# Reviewing a minibinder for a PDDEXK-like domain

The starting design is a 64-residue minibinder whose target is a putative exodeoxyribonuclease 8 PDDEXK-like domain-containing protein from Hymenobacteraceae.

Target sequence: MFTNLTTHPQLTQAQHRALPHVSNTDLSTLKAELLGQPRRANPQAFVFGTAFHEAVLEPARYSPPPTLAPAQRRLLDTLAAAVRRHRYCRDLLYRGTPELTHTATHEATGLTVKIRPDLLLTTPRLGRRVLVDFKTTSCPDYTHFLATVEQYDYDRQAAFYADVLQAERFLIIGVQKKAPNEIWLVELSADADTMAQGRKKYQRLLRAYAQQPCSPTAALPLAA

Starting binder: DDDDDDYLRLYKDKNGYFYLKDSDGNIIYFSPDNIDLAVELFGEDYKEQWEDFKKGKIKSFKIK

All structures and binding effects described here are computed predictions, not measurements.

The binder's third strand pairs with the target's strand at I183 and L185, while binder I28 lies against target H86, Y88, I183 and L185. The binder's helix runs past target Y88, T123, V130 and L171. Mutations are always in the binder, and residues numbered 85 or higher are the target's. Each candidate is compared with the parent, the best design so far.

## The second strand and the Y88 surface

In a word, D22E with S31I is predicted to be worse, and by a wide margin. In the parent, D22 hydrogen-bonds to the backbone of target R87, and S31 makes a backbone hydrogen bond with target Y142. The candidate has no reliable pose, so neither mutation can be singled out.

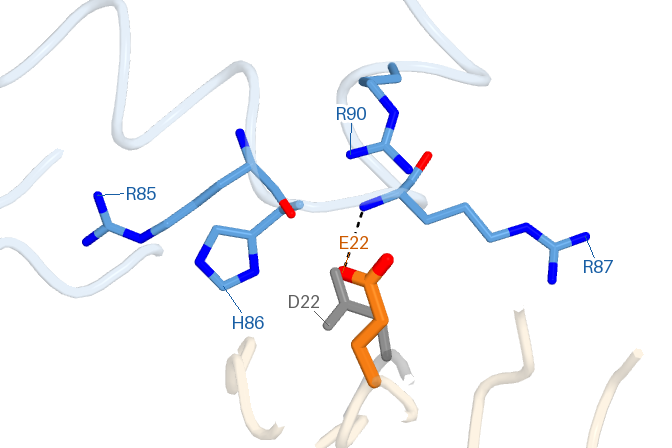
D22E near target H86, R87 and R90, with the old side chain gray, the new one orange and target residues blue. Throughout, dashed lines are the polar contacts of just the one model drawn; some don't hold up in repeat predictions, and the text doesn't count them.

The next candidate is Y17I with D22Q. Predicted verdict: a severely impaired binder. No dependable pose emerges. Y17I removes a ring that rests on target Y142 and L146 and a hydroxyl that can bond to T143. Both failures lengthen residue 22, so the R87 backbone may suit aspartate's short reach, though neither isolates that change.

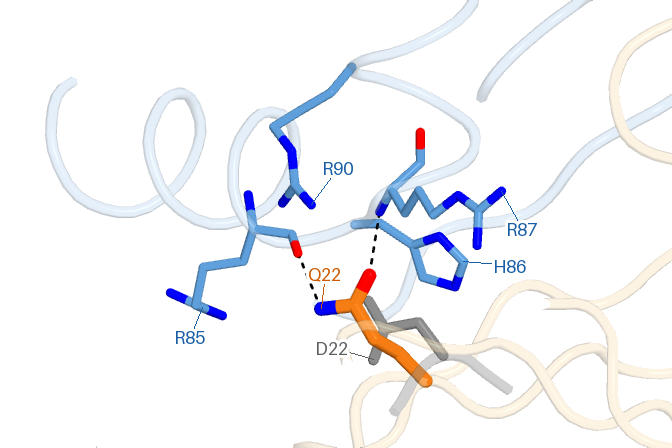
D22Q beside target H86, R87 and R90.

Consider N26S with F42Y, which is predicted to improve binding. Y42 keeps phenylalanine's contacts with target Y88 and D91 and adds a hydrogen bond to D91, a plausible source of the gain. S26 retains the backbone bond to H86 but no longer leans on R85 and H86. Both mutations carry forward.

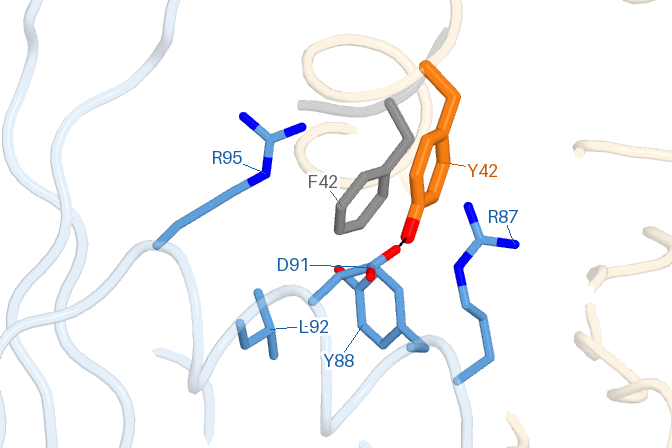
F42Y among target Y88, D91 and R95.

## The helix and neighboring strands

I35V with L37R, in the binding helix, strongly disfavors binding in the model. No convincing pose remains. I35 only grazes target E187, whereas L37 sits against V130 and L171. A long, charged arginine probably fits poorly on that hydrophobic patch, close to target R169.

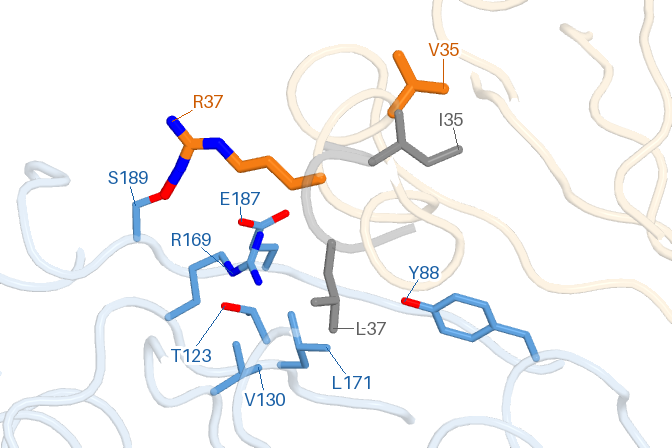
L37R and I35V near target V130, R169, L171 and E187.

The L20V, E44D and I63V candidate should bind far less tightly than the parent, by prediction. L20 contacts target Y88 and makes a backbone bond with H86, but the shorter valine merely brushes H86. D44 gains a salt bridge to R125, and residue 63 stays marginal. Binder A38 also leaves Y88, so poorer coverage of that ring may explain the loss.

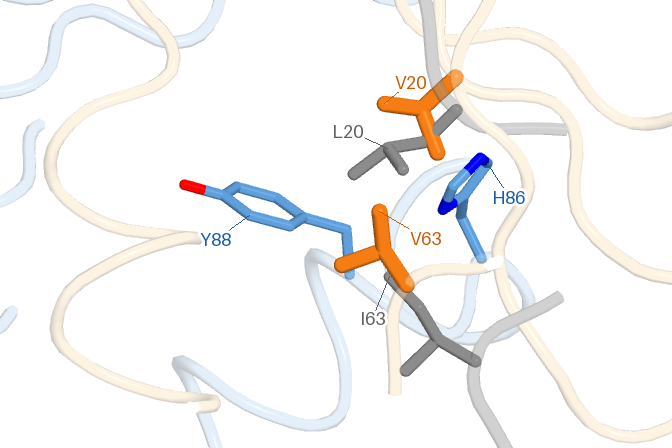
L20V and I63V with target H86 and Y88.

For I35E with L37K, the predicted outcome is much worse. Again the model cannot settle on a pose. Lysine repeats the positive charge beside target V130 and L171, and E35 may be repelled by E187.

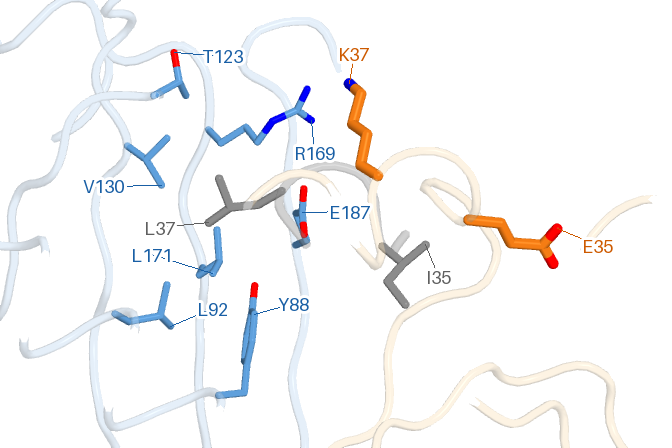
L37K and I35E, laid onto the parent's pose, near target V130, L171 and E187.

Next comes L37T with E40D. Computed verdict: an improved binder. T37 preserves leucine's contacts with target V130 and L171 and adds a hydrogen bond to E187, so this site appears to accept a compact, uncharged polar group. D40 keeps the bond to T123, sheds glutamate's proximity to the acidic E168, and gains a salt bridge to R169 and a bond to the L126 backbone. Either could help, and both enter the parent.

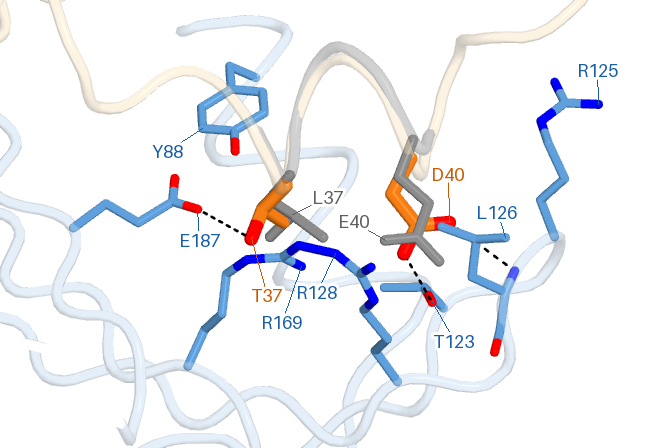
L37T and E40D among target T123, L126, R169 and E187.

Consider the reversions T37L and Y42F, which are expected to weaken binding sharply. The rings at 42 pack alike, but removing the two hydroxyls costs hydrogen bonds to target E187 and D91. New salt bridges from D36 and D40 to R128 apparently do not compensate. The parent stands.

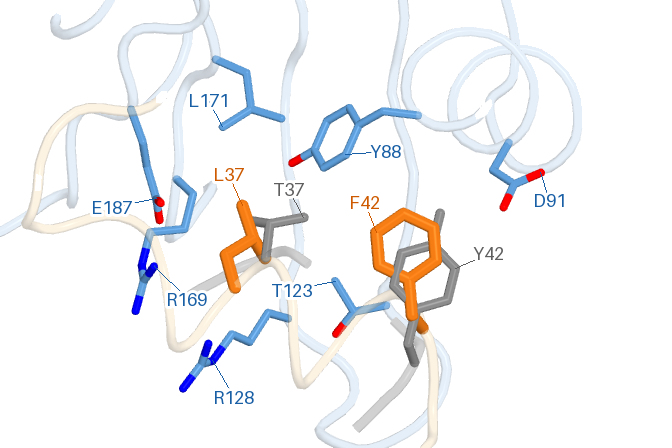
T37L and Y42F with target Y88, D91, L171 and E187.

## The paired strand and the loop beyond it

Together, I28E, D36E and T37L heavily disfavor predicted binding. The candidate lacks a trustworthy pose. I28E puts a charge where isoleucine meets target H86, Y88, I183 and L185, which is probably costly. However, T37's hydroxyl also goes, and D36 is lengthened beside R169 and E187.

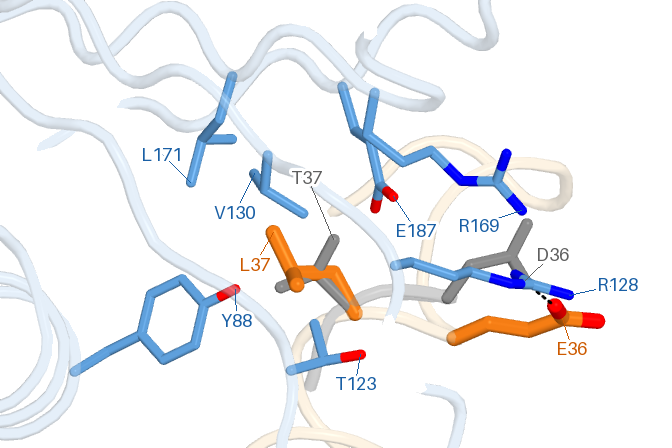
T37L and D36E near target R169, L171 and E187.

The I27V and S31L candidate is expected to bind more tightly than the parent. Where serine offers only a backbone bond to target Y142, leucine lays a hydrophobic side chain against it. Residue 27 hardly meets H86 and I183 in either form, making L31 the likelier contributor. Both mutations are kept.

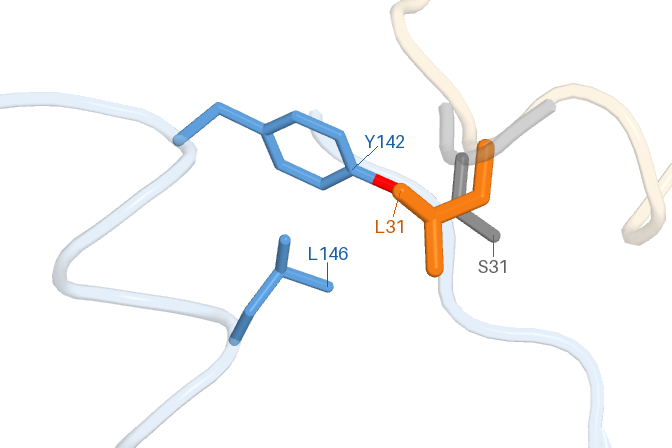
S31L beside target Y142 and L146.

Summed up briefly, Y17W, L31W and D36E are far worse in the prediction. W17 still touches target Y142, while W31 shifts its packing to L146 and makes a backbone bond with Y142. E36 gains a salt bridge to R169, and binder L41 loses P124. These contacts do not clearly explain the drop, though two tryptophans may crowd the site.

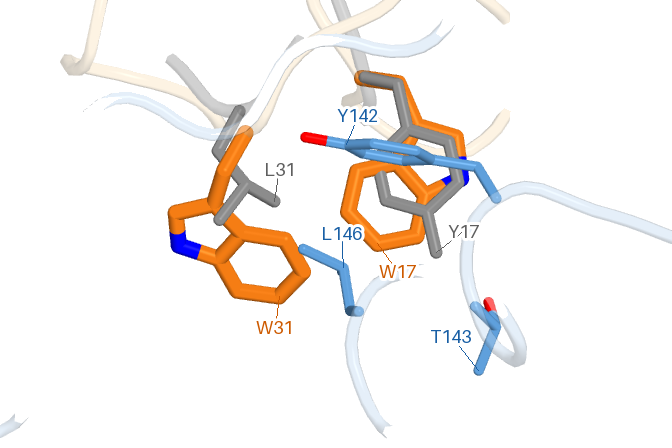
L31W and Y17W around target Y142, T143 and L146.

Next is I28K with D36H and Y42I. Modelled verdict: a greatly impaired binder. No credible pose is found. Lysine brings charge to the hydrophobic contact at 28, isoleucine cannot reproduce Y42's bond to target D91, and histidine replaces an acid near E187. Their effects cannot be separated.

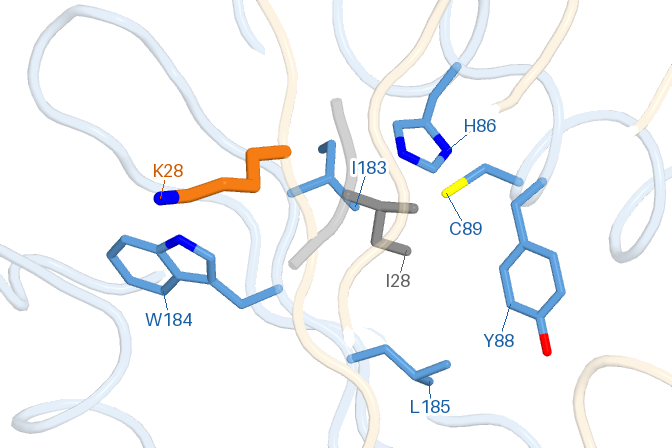
I28K among target H86, Y88, I183 and L185.

Consider D6E with I28A, which is predicted to worsen binding greatly. E6 keeps the salt bridge to target R90 and adds one to R87. A28 still reaches H86 and I183 but loses Y88 and L185. This suggests that position 28 needs bulk as well as nonpolar character.

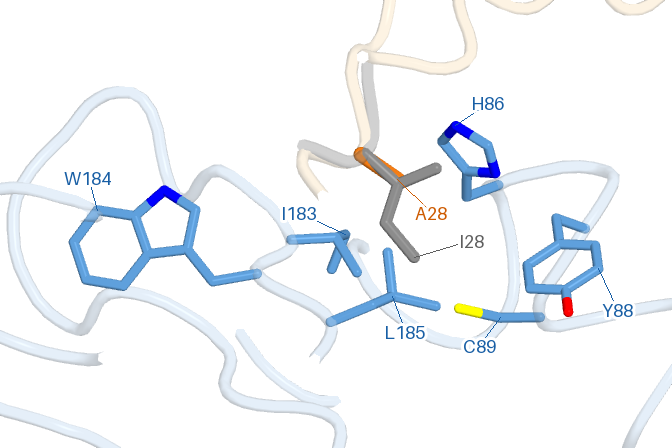
I28A with target H86, Y88, I183 and L185.

The combination of D6E, N34S and W50F favors binding in the model. S34 keeps asparagine's bond to the backbone of target E187 and also nestles against L185. E6 holds the R90 salt bridge, and residue 50 has no lasting target contact either way. D40 loses its bond to T123, so the source of the gain is uncertain. All three carry forward, and E6's presence here points to I28A as the previous candidate's problem.

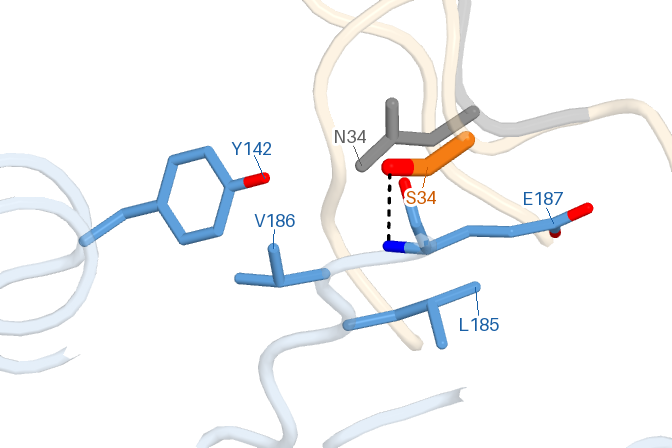
N34S beside target L185, V186 and E187.

The Y29F and F30L candidate should, by prediction, bind about as well as the parent. F29 keeps the strand pairing and the contacts with target Y142 and W184, adding one with E182, while L30 still covers L185. The tyrosine hydroxyl and the ring at 30 both seem dispensable. The parent is retained.

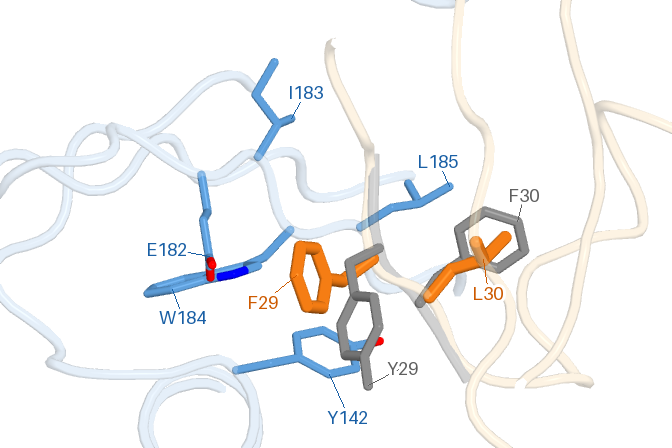
Y29F and F30L along target Y142, I183, W184 and L185.

## The whole interface

The best design carries D6E, N26S, I27V, S31L, N34S, L37T, E40D, F42Y and W50F. It is predicted to bind far better than the start, with a confidently modelled interface.

Final binder: DDDDDEYLRLYKDKNGYFYLKDSDGSVIYFLPDSIDTAVDLYGEDYKEQFEDFKKGKIKSFKIK

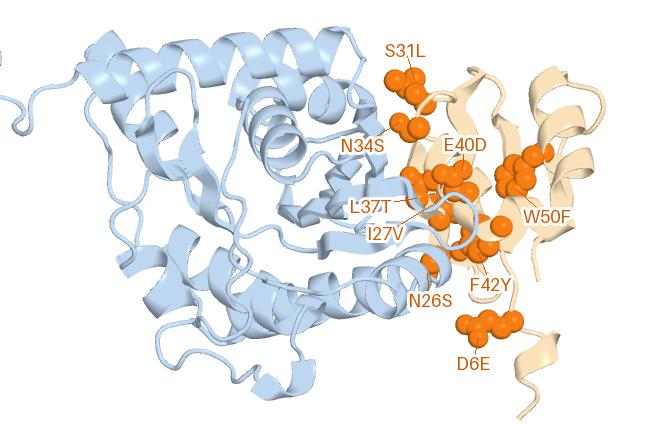
The final complex, with the target pale blue, the binder pale orange and side chains that differ from the start as orange spheres.

The predictions favor a binder strand paired with target I183 and L185, with a bulky hydrophobic residue such as isoleucine at 28 and leucine at 20 covering target Y88. Around target Y142 they favor aromatics at 17 and 29 and leucine at 31. Position 30 accepts phenylalanine or leucine against L185.

The favored polar contacts are Y42 to target D91, T37 to E187, S34 to the E187 backbone, D22 to the R87 backbone, and D40 to R128 and R169.

The predictions argue against charge or alanine at 28, positive charge at 37, longer side chains at 22, and paired tryptophans at 17 and 31. Extra salt bridges do not rescue candidates that give up packing on Y88. Because every candidate combines mutations, these preferences at single positions remain inferences.